Target, FdtC from a Verrucomicrobiota bacterium (possibly a single domain of it): MTPDFTAEDQARWFARLASMRDYLIWGLMCDAVPVGAMGLKHVTQMQAEYWGYLGDRQYWGLGLGQEMVRFGLTQARKLGLAELYLKVHQDNTRAIRLYTKAGFRPTAQLGAVLEMRRPVADSHE

Starting design, a 94-residue minibinder: LEPDIDFVVNVTTIADEPVTVTIVKDSKTSISVIYEFPDVIVTITFAVKDGEIEVGLEGEPTGEVNSIIVVEIRIRQEGDKLVIDITLTKTKKN

Co-folded model of the target and the binder:
Amino acid sequence: MTPDFTAEDQARWFARLASMRDYLIWGLMCDAVPVGAMGLKHVTQMQAEYWGYLGDRQYWGLGLGQEMVRFGLTQARKLGLAELYLKVHQDNTRAIRLYTKAGFRPTAQLGAVLEMRRPVADSHE
Amino acid sequence: LEPDIDFVVNVTTIADEPVTVTIVKDSKTSISVIYEFPDVIVTITFAVKDGEIEVGLEGEPTGEVNSIIVVEIRIRQEGDKLVIDITLTKTKKN
């Protein structure tokens, strides 16, 4: 008989989840097709990790990626964050170009994954 | 050993047509929120893996579709509960 998951085990599990804090996601669907999604995760009082996804190649190059990043920065400002960061594969040159244009700069690399960051306050005025 | 997560889902639907919303506990660590509209079934999935929460969005047409759906999701921990607030807005494309 396998022992049940105790209240103490659950509390420990949720303590690990506390590093996630608030997770904000926005999704768009057109005619039953997911067009894209974006979110802020690992939200702290000072920073969050941005992520974005475009579901179909036909939406690439329409400026939607820039609008998604701009929307994410607006949400980060509402939350009072100082900085956004993201992780992107070094071979994803489209995304790196997008993020560079949006004001992100490389700050670290672990293997093939780049970390890029930008201040939130820079987006207005 | 996986925790049995207490999901609390708060749904707000903004649409001009009837919808049936069903919440299904898929496993100890995952749920599906299923919106049945006359023309489309929308499924939003939530799964906790490796200390991260993964969110999925799927659509299945069940009639002629002519709509834009915007989904806004906020996930937060309140005590031992994982609270998920979903606002789904469905509008005709015209």

The site lay along a target strand running from Asp22 to Cys30. Binder strand 6 paired with it through backbone hydrogen bonds to target Tyr23, Ile25, Gly27, Met29 and the following loop residue, Asp31. Side chains from binder strands 4 and 5 lay alongside, and the binder's N-terminal loop reached target Phe5 and a helix bearing Trp13 and Phe14. All structures and outcomes here were computed, and none was tested by experiment.

The first variant combined L1N and T62I. Binder Leu1 had rested against target Phe5, while Thr62 had no consistent target contact. It came out behind the starting design in the prediction. Neither new residue held a contact, and binder Lys93 lost its packing against target Asp31. Giving up a hydrophobic contact for a polar amide may have contributed.

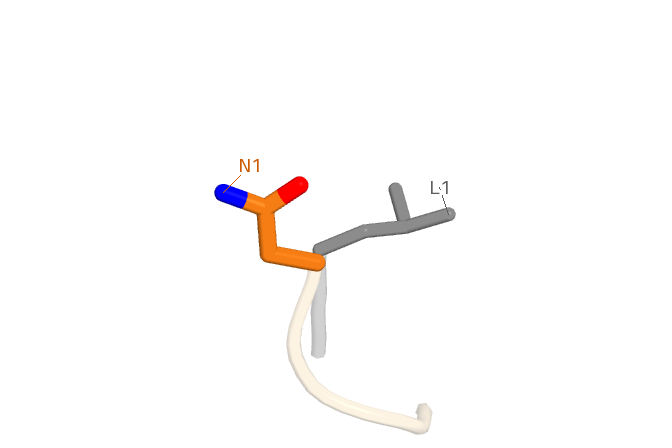
L1N with the old binder laid onto the new pose, the old side chain gray and the new one orange; target residues, blue in these close-ups, are too distant to be drawn here. In every panel, a dashed line is a polar contact in that particular model; the description keeps to bonds found in a majority of the models.

L57I and L82I were tried on the starting design. Binder Leu57, in strand 5, had touched target Met29, and Leu82, in strand 7, had no lasting contact. Predicted binding was greatly reduced. The binder could not be placed reliably, so there were no contacts to explain the result, though even an isomer of leucine changes how a side chain fits.

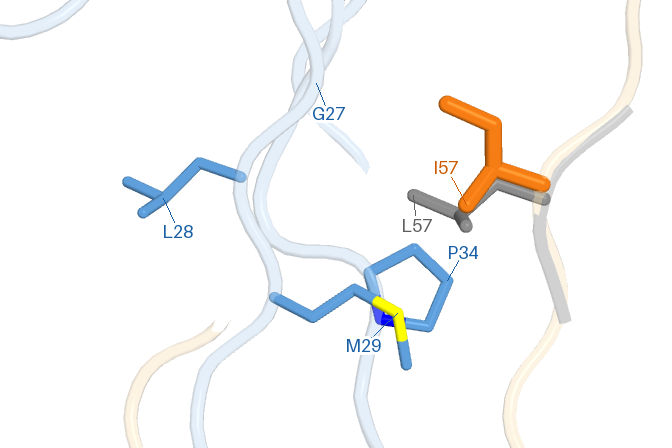
L57I with target Gly27, Leu28, Met29 and Pro34.

L57W and V71Y altered the same Met29 contact and a strand 6 valine whose backbone bonded to target Gly27. The modelled interface improved, and this variant became the running best. Binder Trp57 spread across target Ile25, Met29, Pro34 and Ala37, while Tyr71 kept the backbone bond and also lay against Gly27. Binder Arg74 gained a salt bridge to target Asp22, and Ile69 lost contact with Met29. Glycine leaves open space on a strand's face, which the two rings probably helped fill.

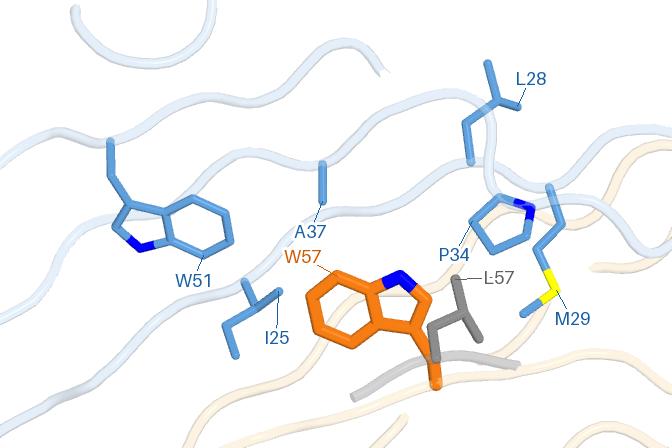
L57W with target Ile25, Leu28, Met29, Pro34, Ala37 and Trp51.

Next came I53Y with L82I. In the running best, binder Ile53 touched target Met20, and Leu82 only grazed target Phe14. The pair was predicted to be beneficial and was carried forward. Binder Tyr53 met target Tyr23, Ile82 settled against Phe14, and Val48 gained contact with target Leu17. Either the aromatic pairing or the closer fit to the helix could have helped. The tolerance of L82I here also cast suspicion on L57I in the earlier pairing.

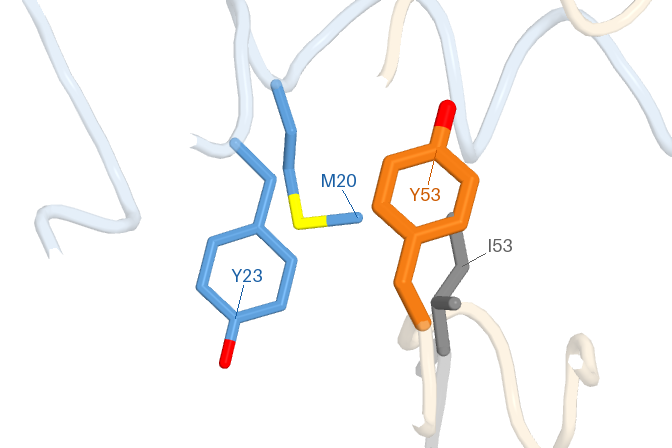
I53Y with target Met20 and Tyr23.

V70I, E72W and I75M all fell in strand 6. Binder Val70 had brushed target Gly27 and Leu28, Glu72 had lain against target Trp26, and Ile75 had both a backbone bond and side-chain contact with target Tyr23. This variant came out behind the running best in the prediction. The new residues kept the same partners, but binder Gln77 lost its hydrogen bonds to the backbone of target Phe14 and Ala18. The larger side chains may have shifted the strand's end without gaining anything in return.

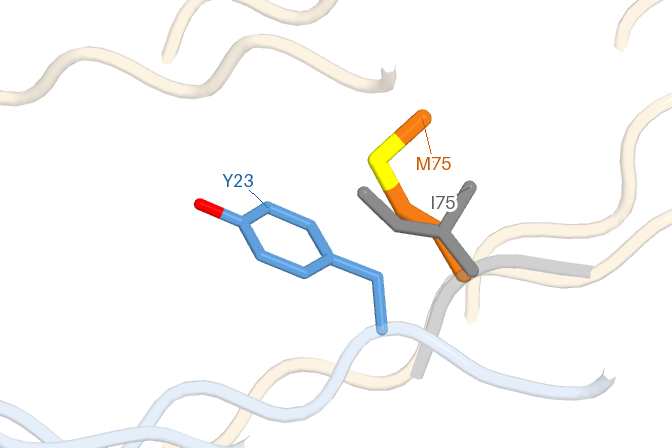
I75M with target Tyr23.

P3F, E72I and K93H were made together. Binder Pro3 had touched target Phe5 and Trp13, Glu72 lay against target Trp26, and Lys93 contacted target Cys30 and formed a salt bridge with Asp31. The replacements were predicted to stabilize the complex, and all three entered the running best. Binder Phe3 nestled among target Phe5, Asp9, Gln10 and Trp13, Ile72 stayed on Trp26, and His93 hydrogen-bonded to Asp31. Binder Val48 lost its packing against target Trp13 and Leu17, as did Gln77 against Phe14. A ring among aromatic neighbours and a nonpolar partner for Trp26 were both plausible gains, but could not be separated.

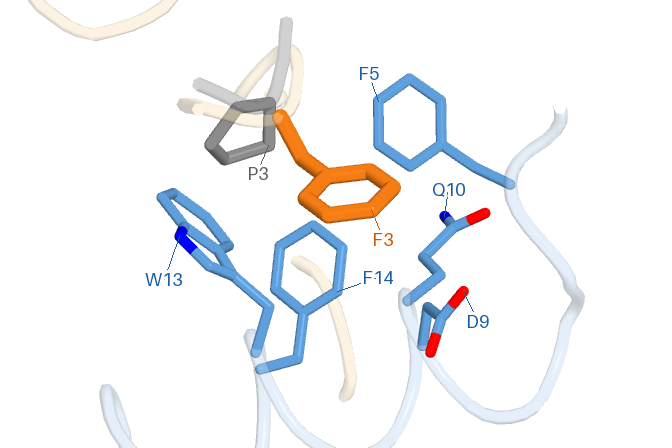
P3F with target Phe5, Asp9, Gln10, Trp13 and Phe14.

R74F and I75G replaced the binder arginine that bridged to target Asp22 and touched Leu24, and the isoleucine paired with target Tyr23. The modelled interface deteriorated sharply. Binder Phe74 merely lay against Asp22, Gly75 kept only the backbone bond, and Tyr71 lost contact with target Leu28. The likely costs were the missing charge pair, the uncovered Tyr23 ring and the flexibility glycine brings to a strand.

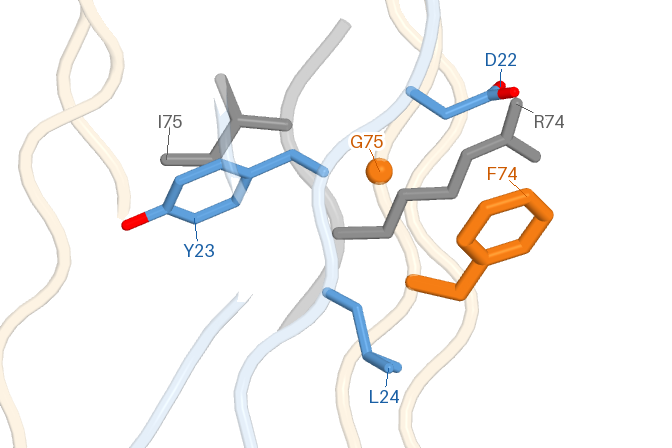
R74F and I75G with target Asp22, Tyr23 and Leu24.

F3A and I75V changed the binder ring beside target Phe5 and Trp13 and, again, the partner of target Tyr23. The prediction put this variant far behind. Binder Ala3 touched target Trp13 and Phe14 but missed Phe5, Asp9 and Gln10, and Val75 retained the backbone bond without the side-chain contact. Both residues were probably too small to cover these surfaces.

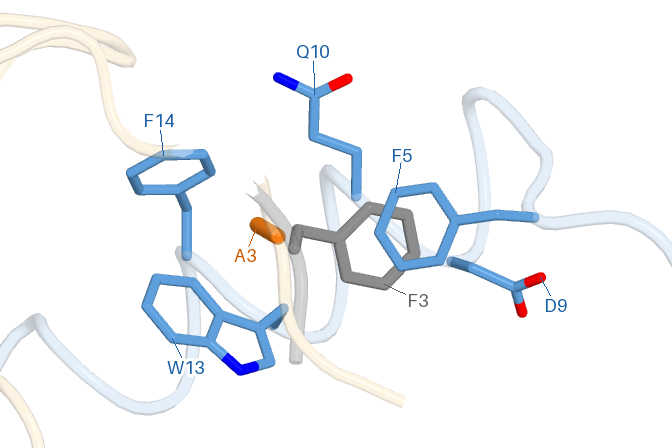
F3A with target Phe5, Asp9, Gln10, Trp13 and Phe14.

In the variant with G59D and D80A, binder Gly59 of strand 5 had been just within reach of target Met29 and Ala32, and the loop residue Asp80 had rested on target Phe14. The pair was predicted to be strongly deleterious. No dependable binding arrangement emerged. A carboxylate might have crowded the nonpolar surface facing position 59, although no modelled contact confirmed this.

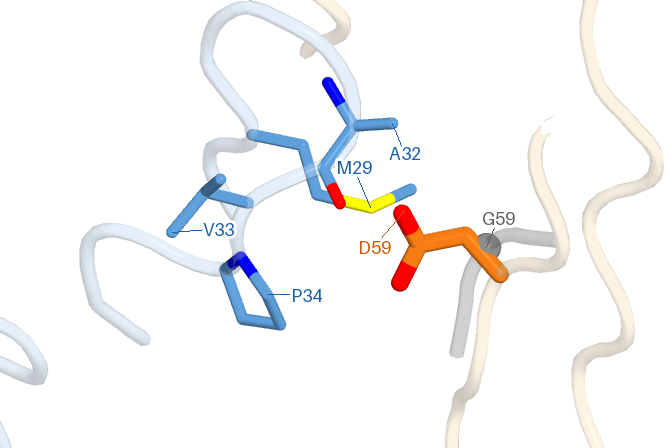
G59D with target Met29, Ala32, Val33 and Pro34.

G59Q revisited that glycine alongside H93E, which replaced the binder's hydrogen-bonding partner for target Asp31. Predicted binding was much reduced, and the binder's position was again uncertain. A shortage of room at position 59 would fit both replacements tried there, and binder Glu93 could also have repelled Asp31.

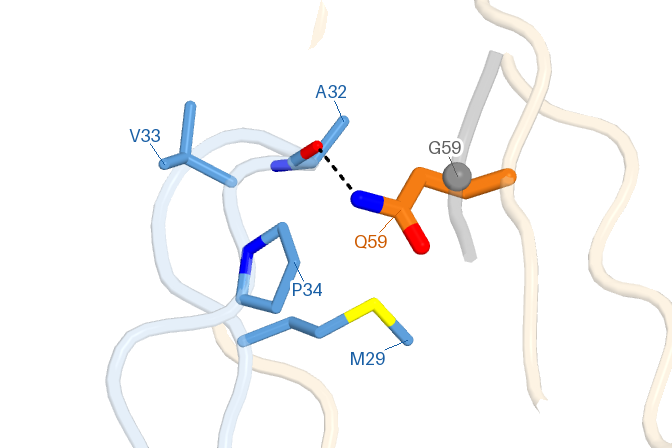
G59Q with target Met29, Ala32, Val33 and Pro34.

F3E, I69V and R76H followed. Binder Phe3 sat in its aromatic cluster, Ile69 made a backbone bond to target Met29, and Arg76 skimmed target Asp22. Together they were predicted to destabilize the complex severely. Binder Glu3 held no contact, whereas Val69 kept its bond and His76 lightly touched target Arg21 and Asp22. The clearest change was at position 3, where an acid was presumably ill suited to aromatic rings and the nearby target Asp9.

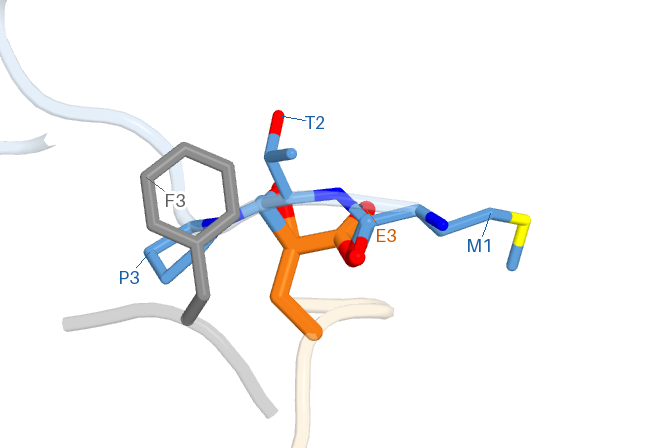
F3E with the old binder laid onto the new pose, shown with target Met1, Thr2 and Pro3.

I68L and I73F changed two strand 6 isoleucines. Binder Ile68 had marginal contact with target Leu28, Met29 and Cys30, while Ile73 lay against target Ile25 and bonded to its backbone. This variant came out far behind in the prediction, and the model found no trustworthy placement. Both replacements removed beta-branched residues, which favor strands, but there were no contacts to support that explanation.

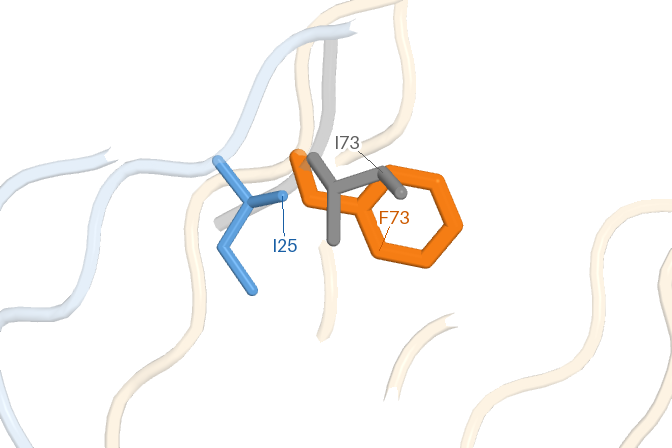
I73F with target Ile25.

V55I and W57Y were paired in strand 5. Binder Val55 had touched target Tyr23 and Ile25, and Trp57 covered target Ile25, Met29, Pro34, Ala37 and Trp51. Predicted binding was greatly reduced. With the complex left uncertain, the cause was too. Tyrosine may have covered the hydrophobic patch less well than tryptophan, or isoleucine may have crowded its neighbours.

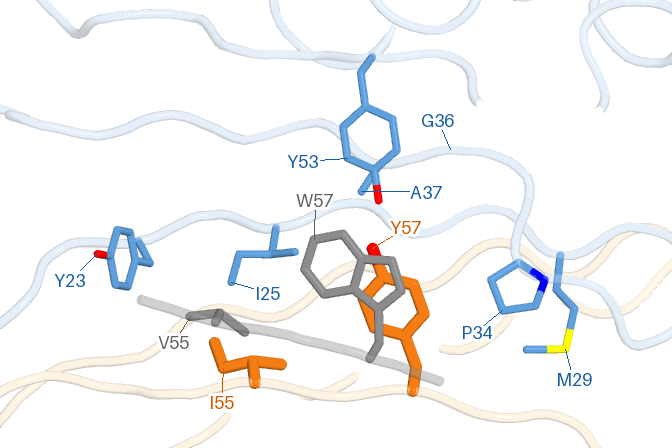
W57Y and V55I with the target's Tyr23, Ile25, Met29, Pro34, Ala37 and Tyr53.

Another variant carried E52R, N66E and D80S. Binder Glu52 had hydrogen-bonded to target His42, Asp80 rested on target Phe14, and Asn66 was at the edge of contact with target Asp31. The modelled interface deteriorated markedly. Binder Arg52 lay against target Met20 instead, and the other two positions kept their partners. Binder Val65 and Gln77 gained contact with target Ala32 and Phe14 respectively, but Trp57 lost target Trp51. Besides the broken hydrogen bond, like charges may have mattered, with Arg52 near target Lys41 and Glu66 near Asp31.

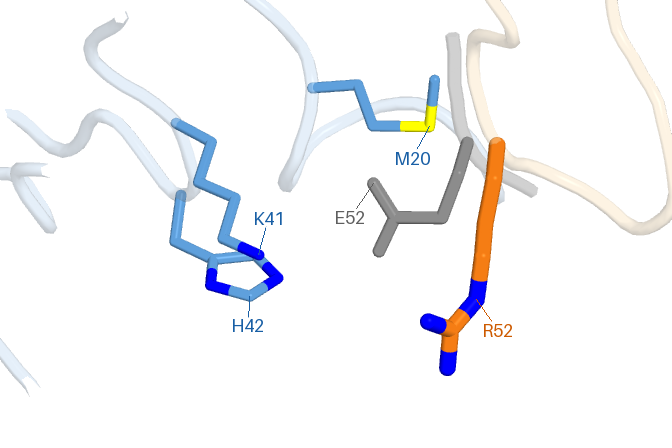
E52R with target Met20, Lys41 and His42.

F3V, Y71D and D80S altered the binder's ring beside target Trp13, its ring over target Gly27, Leu28 and Met29, and its contact with target Phe14. The combination was predicted to be highly deleterious. Binder Val3 touched target Phe5, Trp13 and Phe14, Ser80 stayed on Phe14, and Asp71 kept only its backbone bond. Binder Ile69 regained Met29, but Val55 lost target Tyr23 and Trp57 lost target Ile25 and Trp51. This suggested that Tyr71 had also supported the neighbouring side chains.

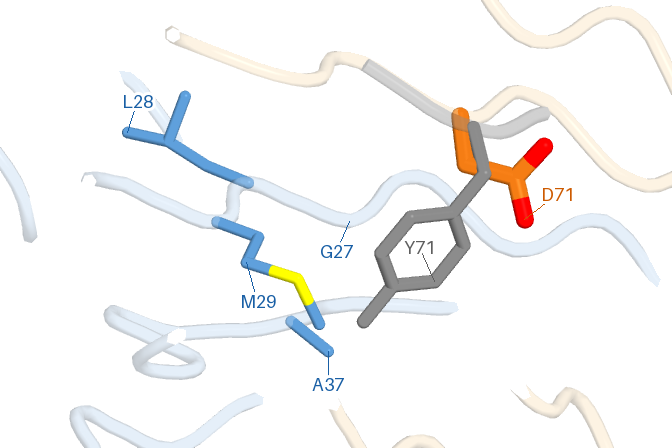
Y71D with target Gly27, Leu28, Met29 and Ala37.

Y71Q and D80M returned to the binder positions over target Gly27 and Phe14. They were predicted to destabilize the complex substantially. Binder Gln71 kept its bond and contact with Gly27 but reached neither Leu28 nor Met29. Binder Met80 added target Gln10, and Val48 regained target Trp13. Binder Trp57 shifted from target Ile25 and Ala37 toward Gly27 and Leu28, and Val55 again lost target Tyr23. The repeated disturbance supported the idea that Tyr71 held Trp57 in place.

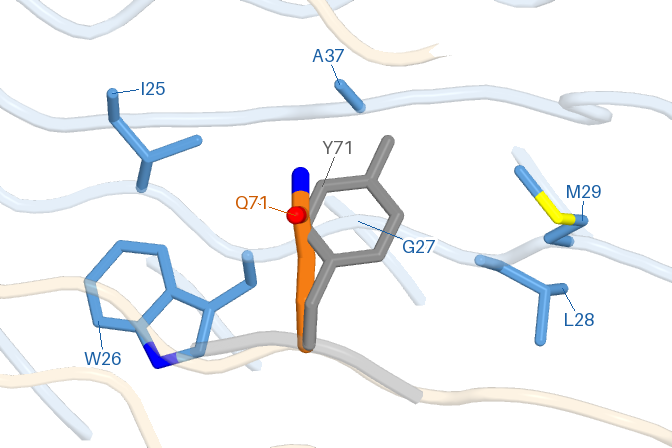
Y71Q with target Ile25, Trp26, Gly27, Leu28, Met29 and Ala37.

L1V, S67R and I69F were tried together. Binder Leu1 touched target Phe5, while Ser67 and Ile69 made backbone bonds to target Asp31 and Met29 respectively. The prediction placed this variant far behind, with no reliable docking of the binder. Added bulk may have disrupted this end of the strand pairing, though no contacts were available to show it.

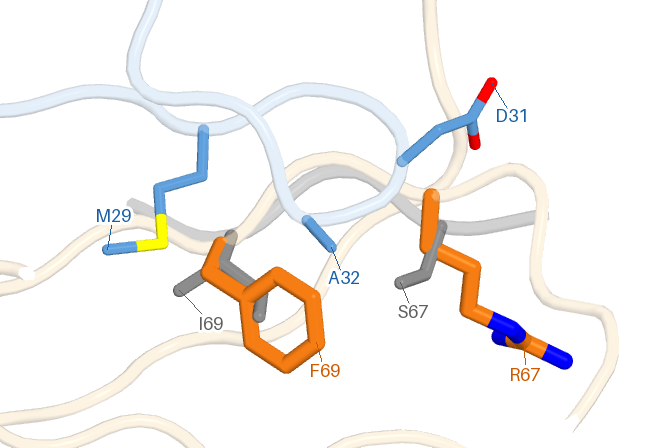
I69F and S67R with the variant laid onto the earlier design's pose, shown with target Met29, Asp31 and Ala32.

L1M, Y53E and Q77A changed the binder's partners for target Phe5, for Met20 and Tyr23, and for the helix, where Gln77 touched target Leu17 and Ala18 and bonded to the backbone of Phe14 and Ala18. Predicted binding fell steeply, and the model did not settle on a complex. Alanine cannot make those side-chain hydrogen bonds, and glutamate is a poor match for a nonpolar surface, so either could have been responsible.

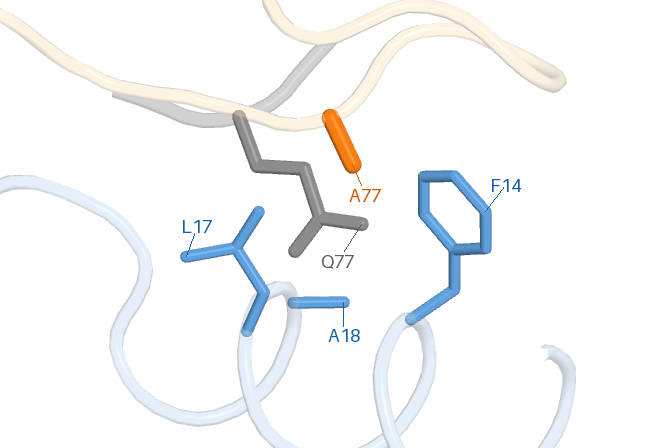
Q77A with target Phe14, Leu17 and Ala18.

The best design overall carried P3F, I53Y, L57W, V71Y, E72I, L82I and K93H. It came out far ahead of the start in the prediction, and its interface was modelled with confidence.

Final design: LEFDIDFVVNVTTIADEPVTVTIVKDSKTSISVIYEFPDVIVTITFAVKDGEYEVGWEGEPTGEVNSIIVYIIRIRQEGDKIVIDITLTKTKHN

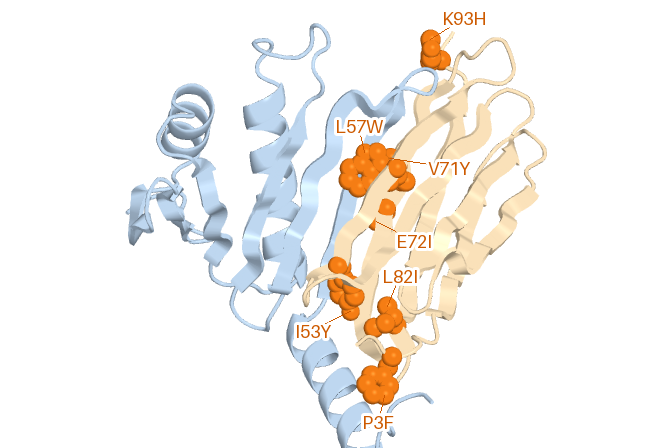
The whole final complex, with the target pale blue, the binder pale orange and the side chains that differ from the start as orange spheres.

The predictions favored a binder that pairs with the target's strand through the backbones of positions 67, 69, 71, 73 and 75, then covers the adjacent surface with aromatic side chains. Binder Trp57 and Tyr71 shared the patch around target Ile25, Gly27 and Met29, Tyr53 met target Met20 and Tyr23, and Phe3 lay among target Phe5 and Trp13. Isoleucine suited binder positions 72, 73 and 75, facing target Trp26, Ile25 and Tyr23. Around these, the favored polar contacts joined binder Glu52 to target His42, Arg74 to Asp22, Gln77 to the helix backbone and His93 to Asp31.

The predictions disfavored small or polar substitutes for those rings, a shorter side chain at binder position 75, added bulk at 59, 67, 69 or 73, and acids facing target Asp31. Every variant combined replacements, so these preferences were inferred from groups, with the most repeated support for Phe3, Tyr71 and Ile75 on the binder.